Client: The target is an anti-sigma factor antagonist from Gammaproteobacteria.

Target sequence: MNIQTTINRDQSLMRLNGRFDFNSHKTFRETYQQLLDDDSVKEIALDLAQVEYLDSSALGMLLQLKEKADSKRKVIKLKNCSQLARDVLAIANFDKLFEIS

Starting nanobody: QVQLQESGGGLVQPGGSLRLSCAASGFTSDDHVDSWVRQAPGEGREWVSTIISDVEWTYYADSVKGRFTIARDNVKNTLYLLMDSLKSDDTAVYYCARIPLGYSLKIYWGQGTQVTVSS

This is the structural model for those sequences.
Amino acid sequence: MNIQTTINRDQSLMRLNGRFDFNSHKTFRETYQQLLDDDSVKEIALDLAQVEYLDSSALGMLLQLKEKADSKRKVIKLKNCSQLARDVLAIANFDKLFEIS
Amino acid sequence: QVQLQESGGGLVQPGGSLRLSCAASGFTSDDHVDSWVRQAPGEGREWVSTIISDVEWTYYADSVKGRFTIARDNVKNTLYLLMDSLKSDDTAVYYCARIPLGYSLKIYWGQGTQVTVSS
């Protein structure tokens, strides 16, 4: 999985491309940890439009990110969720944890 | 054919306990999200609990937290909801739901089991 990161003032975006699975763990964590440690960043948006595959490990990584972001009072947004992601988020009630667009 | 089949519902007094079961068959993937959802008469569906066992994560609605426990037995391919300290507000039809993860995400629903909490 490849991640492209952009920052505009207090808003950041992680654009995910490919398979969001167990093998993505290190890349995903290293990327979001840099944003969590940046005091100027208030929002981390995840662009899921190019995610082709999603497993339970990916869901665990999203939950861990949410927990860490809450402790630093940062907002997590999920953007451009494919149909692949929307049904998982709805039935798991993740729309109460994340702002989804 | 994939199937989800709930059982264990019934009539119980306030403060009582029930264990709901959801037997899964015909699924080819071991990687899925499992949830319980309930619907009281005249109301919409209310999410109850979700389990993602591969990451040992469980999550509960505030209305049931501390009283209900979701569990999964992967050997029997069965999802459970252990309900303690039942209240009249818990009266509903309880459905299990499964989403097999991967490339295709479809929600599979059981037919529901009635739980009635009444003296």
């Amino acid at each position: 999985m490849n991640i492209q990161t952009t920052i505009n003032r207090d808003q950041s975006l992680m654009r995910l491309n490919g398979r969001f699975d167990f093998n993505s763990h290190k890349t995903f964590r290293e990327t979001y940890q840099q944003l969590l440690d940046d005091d100027s960043v208030k929002e981390i948006a995840l662009d899921l439009a190019q995610v082709e595959y999603l497993d339970s490990s990916a869901l665990g990584m999203l939950l861990q990110l949410k927990e860490k972001a809450d402790s630093k009072r940062k907002v997590i947004k999920l953007k451009n969720c494919s149909q692949l992601a929307r049904d998982v988020l709805a039935i798991a009630n993740f729309d109460k944890l994340f702002e989804i667009s | 054919q994939v199937q989800l089949q709930e059982s264990g519902g019934g009539l119980v007094q306030p403060g009582g306990s029930l264990r709901l079961s959801c037997a899964a068959s015909g699924f080819t993937s071991d990687d899925h999200v499992d949830s319980w959802v309930r619907q009281a008469p005249g109301e919409g569906r209310e999410w109850v609990s979700t389990i993602i066992s591969d990451v040992e994560w469980t999550y509960y609605a505030d209305s049931v937290k501390g009283r209900f426990t979701i569990a999964r037995d992967n050997v029997k391919n069965t999802l459970y909801l252990l309900m303690d300290s039942l209240k009249s507000d818990d009266t509903a039809v309880y459905y299990c739901a499964r989403i097999p993860l991967g490339y295709s995400l479809k929600i599979y629903w059981g037919q529901g089991t009635q739980v009635t909490v009444s003296s």

Consultant: All the structures and effects I describe are computed predictions, so real binding may differ.

Client: The first candidate has W57→I in the binder's CDR2. How does it fare?

Consultant: It is predicted to be tolerated, with no clear gain, so the starting design remains the current lead. Tryptophan rests against the target's L63 and F94, while the smaller isoleucine keeps only L63. Binder Y59 gains contact with target A92, including a hydrogen bond to its backbone, which may compensate.

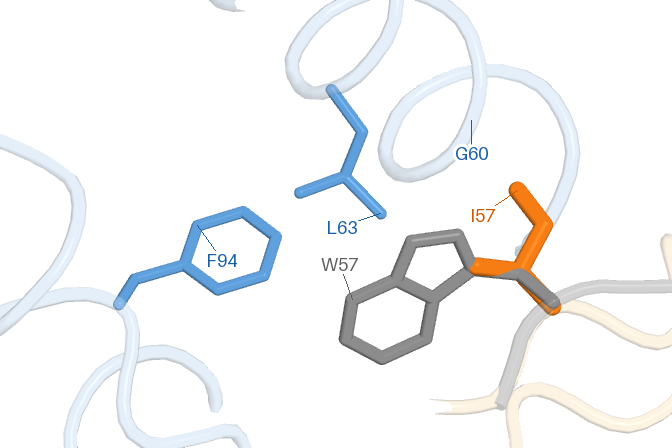
W57→I beside target G60, L63 and F94, with the old side chain in gray, the new one in orange and target residues in blue. Only one of the repeated predictions is pictured each time, with dashes for its possible hydrogen bonds; some don't hold up in repeat predictions, and the text doesn't count them.

Client: What about aspartate there, W57→D?

Consultant: That is predicted to be damaging, and the binder has no reliable placement on the target. A likely reason is that a carboxylate gives up water reluctantly, and the target's nonpolar L63 and F94 offer little in return.

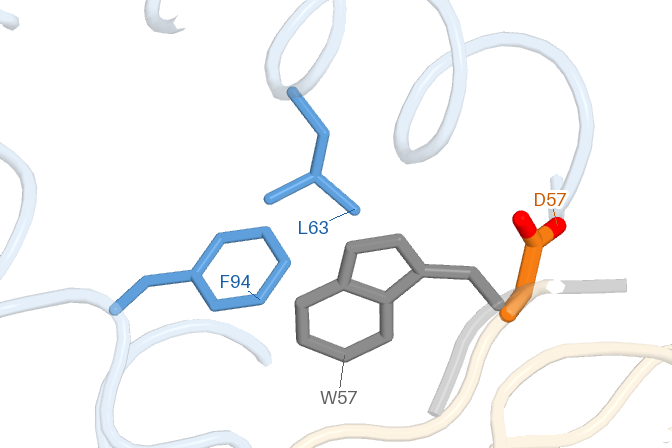
W57→D, overlaid on the earlier design's pose, with target L63 and F94.

Client: And W57→Y together with D31→Y in CDR1?

Consultant: The pair is predicted to destabilize the complex severely, leaving its arrangement uncertain. In the current lead, binder D31 hydrogen bonds to the side chain and backbone of target S56. A bulky ring may not fit that polar site, but I cannot separate its effect from that of W57→Y.

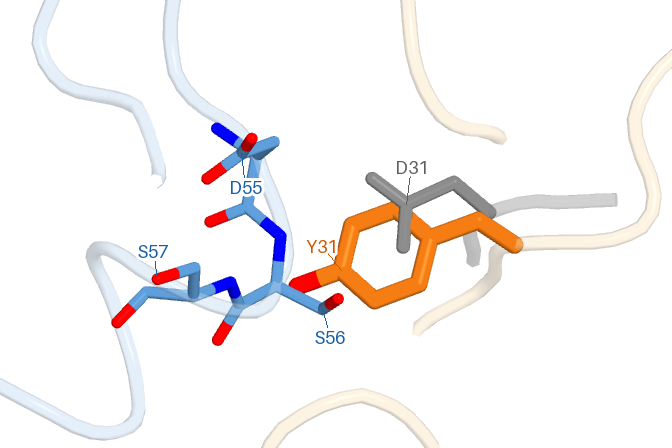
D31→Y, superimposed on the earlier design's pose, near target D55, S56 and S57.

Client: What happens with D54→E in CDR2 and I107→E in CDR3?

Consultant: They are predicted to be tolerated, and the current lead stays. Binder E54 touches target S56 without the hydrogen bond that aspartate makes. Binder E107 still meets target I91, probably through its methylene groups, but puts a negative charge near target D87. Neither apparent drawback shows in the overall result.

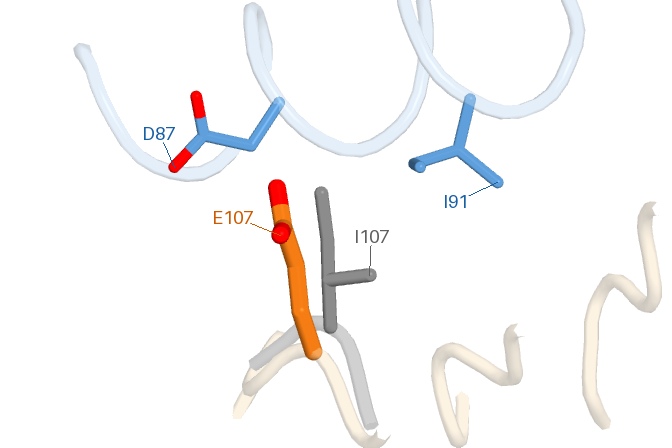
I107→E with target D87 and I91.

Client: How about P100→V and I107→V, both in CDR3?

Consultant: This candidate is predicted to be advantageous and becomes the current lead. Binder position 100 has no persistent target contact with either side chain, while V107 keeps target I91 and lets go of D87. Elsewhere, binder D31 gains contact with target D55, and a hydrogen bond from binder T50 to the target's A92 backbone replaces that from binder S35 to its I91 backbone. The loop may settle differently, but neither mutation can take the credit alone.

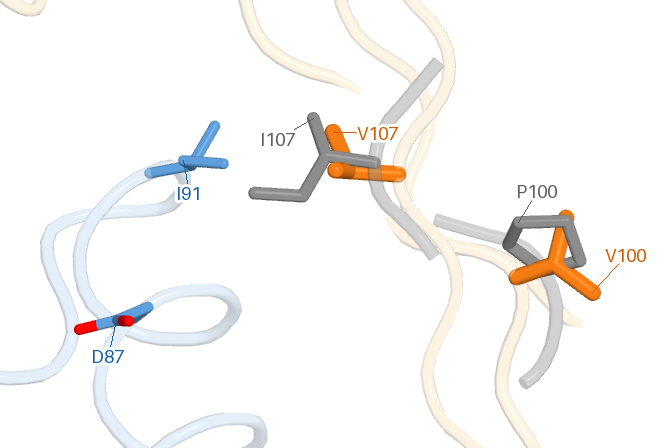
I107→V and P100→V, shown with target D87 and I91.

Client: From there, what do I52→H in CDR2 and Y103→N in CDR3 do?

Consultant: They are predicted to be highly damaging, and no dependable pose emerges. In the current lead, binder I52 lies against target S56, while binder Y103 hydrogen bonds to target R19 and leans on Y53. Histidine is more polar than isoleucine, and asparagine lacks tyrosine's reach and ring, so either could be responsible.

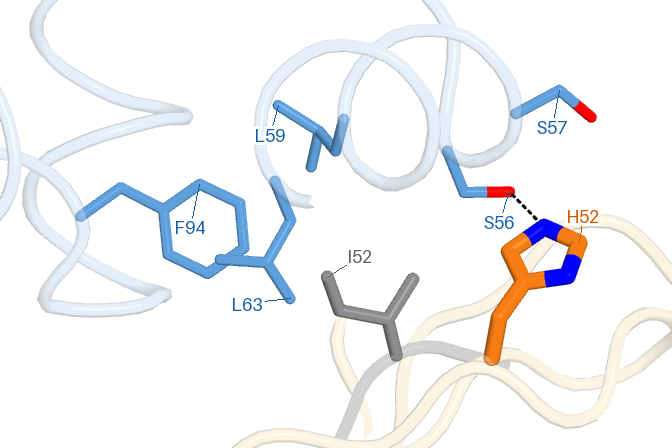
I52→H among target S56, S57, L59, L63 and F94.

Client: What does Y59→F in CDR2 do?

Consultant: It is predicted to destabilize the complex. Without its hydroxyl, the ring moves from target L97 to L63. Binder D31 also loses its close fit against target S56, and binder T50 its hydrogen bond to target A92. The hydroxyl may help orient the ring and its surroundings.

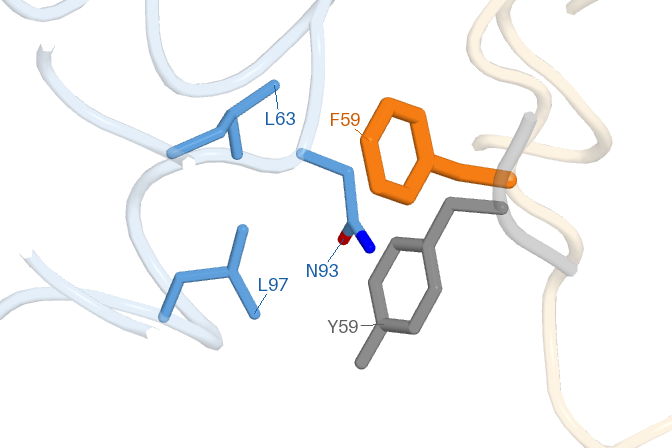
Y59→F with target L63, N93 and L97.

Client: And I99→P in CDR3?

Consultant: Proline is predicted to be damaging here. It keeps isoleucine's contact with target V88 and even adds I91. However, binder L105 slips from target V88 to L84, and binder D31 and T50 lose interactions, despite gains at S35 and Y59. Proline's constrained backbone may reshape the loop unfavorably.

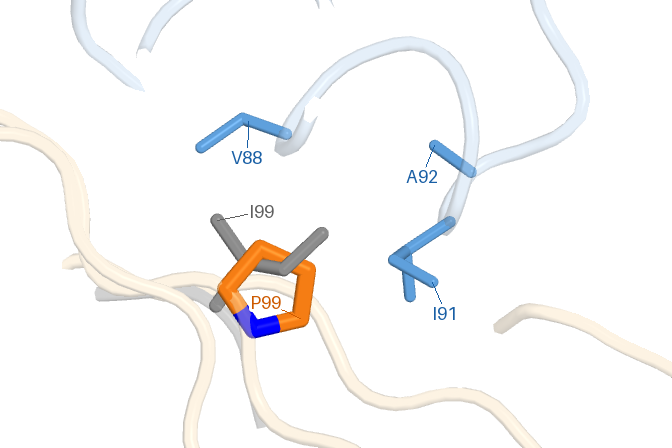
I99→P beside target V88, I91 and A92.

Client: How does T50→Y in CDR2 turn out?

Consultant: It is predicted to destabilize the complex greatly, with no trustworthy placement of the binder. Threonine sits close enough to hydrogen bond to the backbone of target A92. Tyrosine also has a hydroxyl, but at the end of a large ring that probably has no room there.

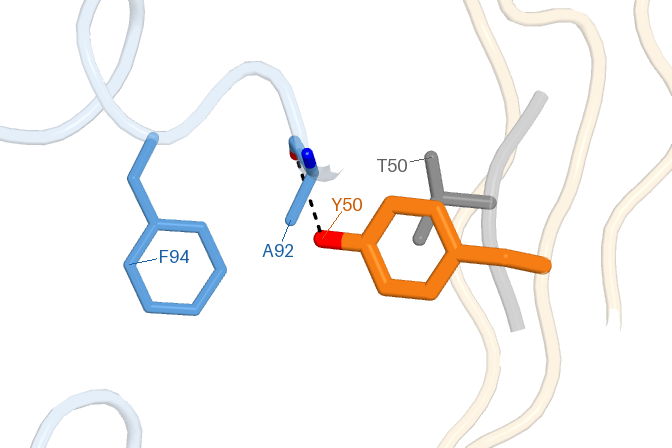
T50→Y with target A92 and F94.

Client: What about D54→S in CDR2?

Consultant: This mutation is predicted to stabilize the complex, and it joins P100→V and I107→V in the current lead. Just before this change, binder D54 has no lasting target contact, whereas serine hydrogen bonds to target S56. A short, neutral hydroxyl side chain seems to suit that partner.

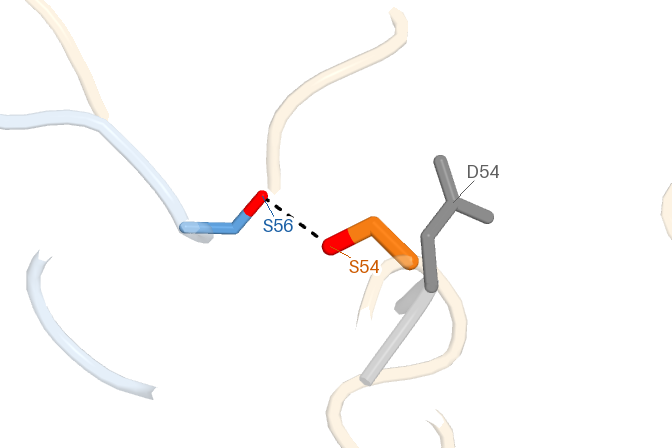
D54→S next to target S56.

Client: Suppose D31→R in CDR1 is combined with L101→H in CDR3?

Consultant: The combination is predicted to be very damaging. The binder shifts, and its R31 reaches target F22, keeping only a backbone hydrogen bond to S56. Binder L101, which lies across target L54, D55, S56 and L59, gives way to a histidine that hydrogen bonds to target D55, S56 and S57. Binder T50 and S54 lose their hydrogen bonds. The new polar contacts apparently cannot replace the original fit, though the blame cannot be divided between the mutations.

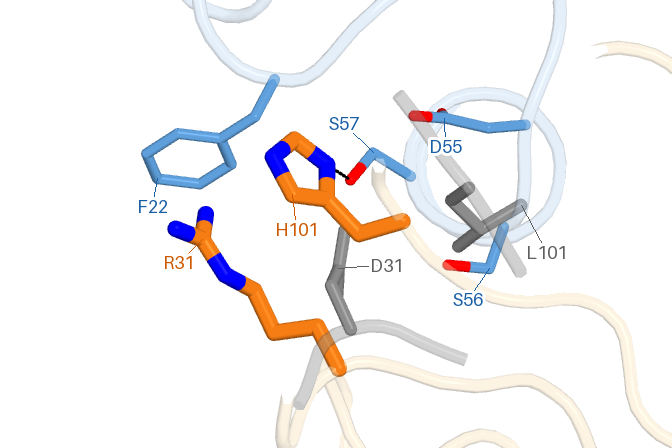
L101→H and D31→R with target F22, D55, S56 and S57, the old binder overlaid on the new pose.

Client: What comes of S54→N with L105→G?

Consultant: Together they are predicted to be damaging. In CDR2, asparagine only grazes target S56, where serine makes a hydrogen bond. In CDR3, leucine nestles against the target's helical A85, V88 and L89, while glycine merely brushes L84. Either loss could matter, as could glycine's flexibility.

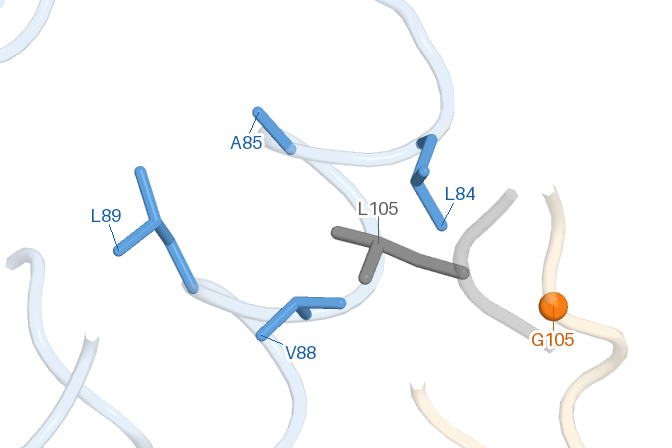
L105→G beside target L84, A85, V88 and L89.

Client: How does Y59→F behave now that the binder carries S54?

Consultant: Here it is predicted to be strongly damaging. The ring again trades target L97 for L63. That exchange does not explain the size of the drop, but both backgrounds favor tyrosine.

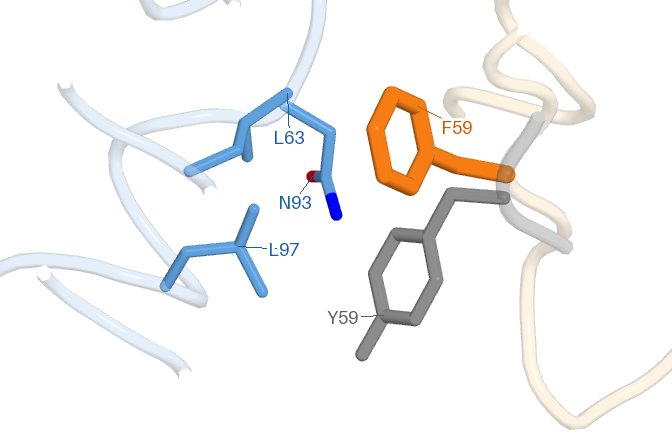
Y59→F near target L63, N93 and L97.

Client: What if the mutation is W57→A?

Consultant: Alanine is predicted to be tolerated, leaving the current lead unchanged. Contact with target L63 disappears, as do interactions made by binder T50 and V55, but binder S35 engages target I91 and binder I52 meets target S56. The large ring looks dispensable, which suggests that aspartate's problem here is charge more than size.

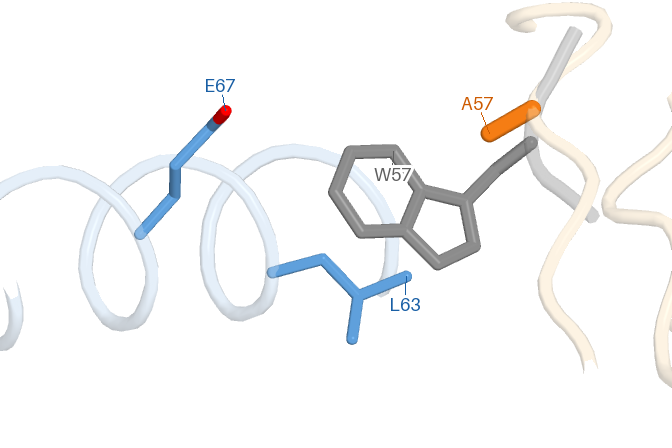
W57→A with target L63 and E67.

Client: And S54→T?

Consultant: It is predicted to be roughly neutral, so serine stays. Threonine preserves the hydrogen bond to target S56, and its extra methyl brings no evident benefit.

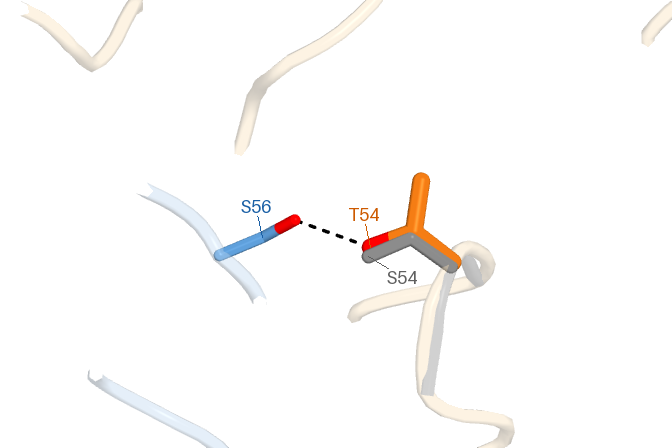
S54→T beside target S56.

Client: What is the result of I99→V in CDR3?

Consultant: This is predicted to destabilize the complex sharply. Valine still touches target V88, while binder L105 exchanges target L89 for L84. Isoleucine's extra carbon may support the loop's fit, but such modest contact changes do not account for so large an effect.

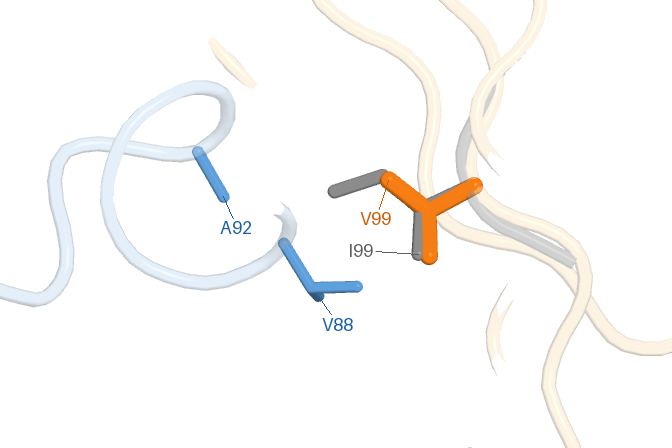
I99→V with target V88 and A92.

Client: How does W57→I fare in the current lead?

Consultant: In this background it is predicted to be advantageous, and it is carried forward. Isoleucine sits against target G60, whereas tryptophan meets L63. Binder S35 gains contact with target I91 and a hydrogen bond to its backbone. Binder T50 swaps its hydrogen bond for simple contact with target A92, and binder V55 leaves target G60. Since the same mutation is neutral in the starting design, its value seems to depend on the intervening changes.

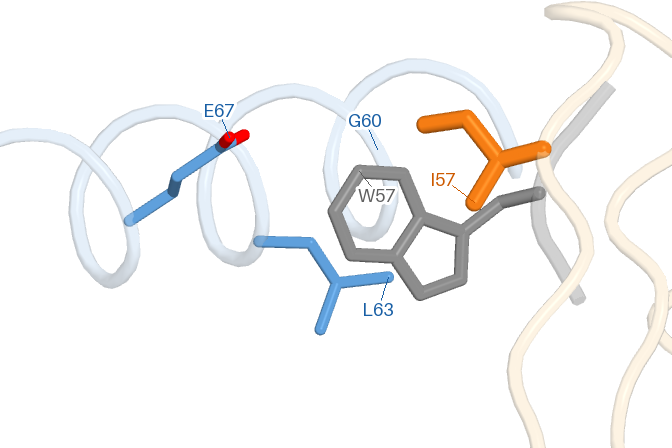
W57→I near target G60, L63 and E67.

Client: What about V33→W in CDR1 with V107→I in CDR3?

Consultant: That candidate is predicted to be severely damaging. Binder V33 touches target S56, while tryptophan reaches target L59, V88, L89 and A92. Binder I107 adds target D87 to V88 and I91, and binder S35 loses its snug fit on target I91. The added contacts do not explain the decline. Crowding by tryptophan is plausible, but its effect is not isolated.

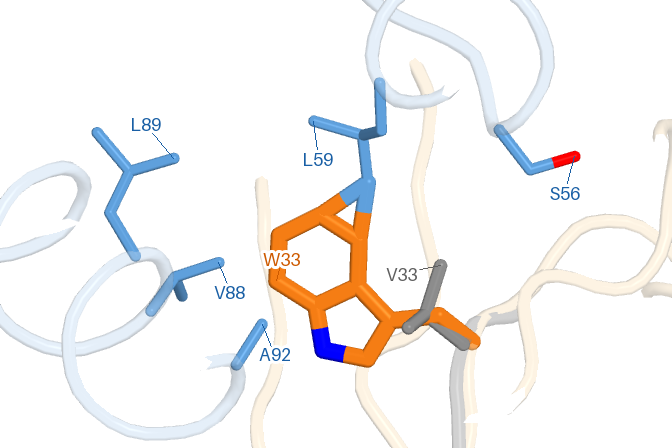
V33→W among target S56, L59, V88, L89 and A92.

Client: And I52→A in CDR2?

Consultant: It is predicted to destabilize the complex greatly. Isoleucine fits against target S56 and L59, and alanine holds on to neither. Binder V33 picks up target L59, but apparently cannot make up for the missing nonpolar bulk.

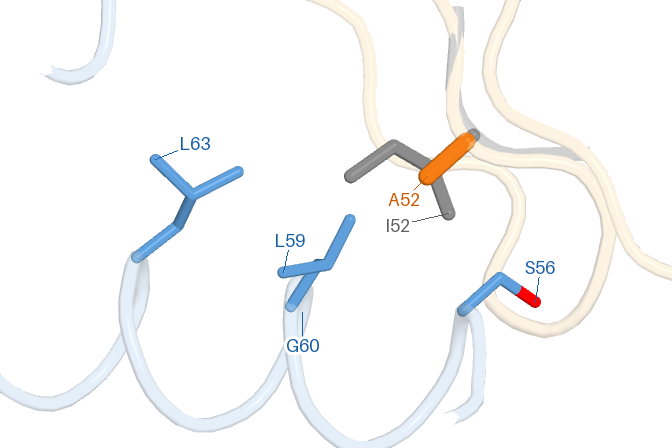
I52→A with target S56, L59, G60 and L63.

Client: Which design comes out best overall?

Consultant: The one carrying D54→S, W57→I, P100→V and I107→V. Together these are predicted to be highly advantageous over the start, and the interface is modelled with confidence.

Final sequence: QVQLQESGGGLVQPGGSLRLSCAASGFTSDDHVDSWVRQAPGEGREWVSTIISSVEITYYADSVKGRFTIARDNVKNTLYLLMDSLKSDDTAVYYCARIVLGYSLKVYWGQGTQVTVSS

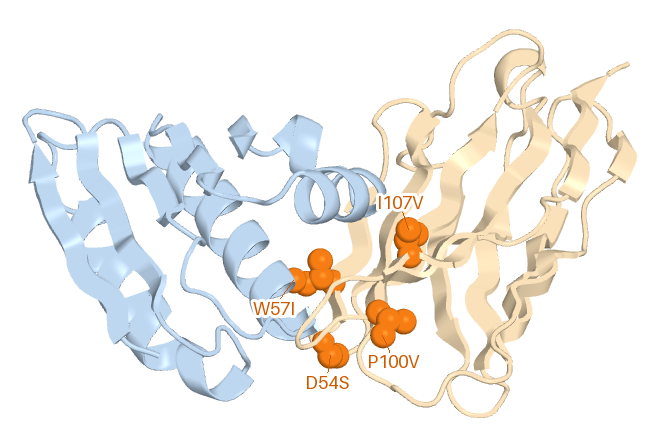
The whole final complex, with the target in pale blue, the binder in pale orange and the side chains that differ from the start as orange spheres.

Client: So what does this target want from a binder?

Consultant: The predictions favor closely fitted nonpolar side chains on two helical patches, supported by hydrogen bonds. Around target S56 and L59, that means aliphatic bulk at binder I52 and probably L101, with binder D31 and a small hydroxyl residue at 54 bonding to target S56. In the target's nearby loops, binder G102 pairs backbone to backbone with L54, and binder Y103 engages R19 and Y53.

On the patch from target A85 to A92, the favored binder presents I99, L105, V107 and framework W109, with isoleucine clearly preferred at 99. Its small S35 and T50 fit against target I91 and A92, alongside framework W47. Binder position 59 does better with tyrosine than phenylalanine, while 57 accepts nonpolar residues of several sizes, with isoleucine best in the final background.

The predictions argue against aspartate at binder position 57, a large ring at 50, and shrinking 52 or 99. Large replacements at 31 or 33, polar ones at 52 or 101, asparagine at 103 and glycine at 105 also look risky, though that evidence comes only from paired mutations. Extra contacts alone do not ensure better predicted binding, so favor side chains that preserve the fit of their neighbors.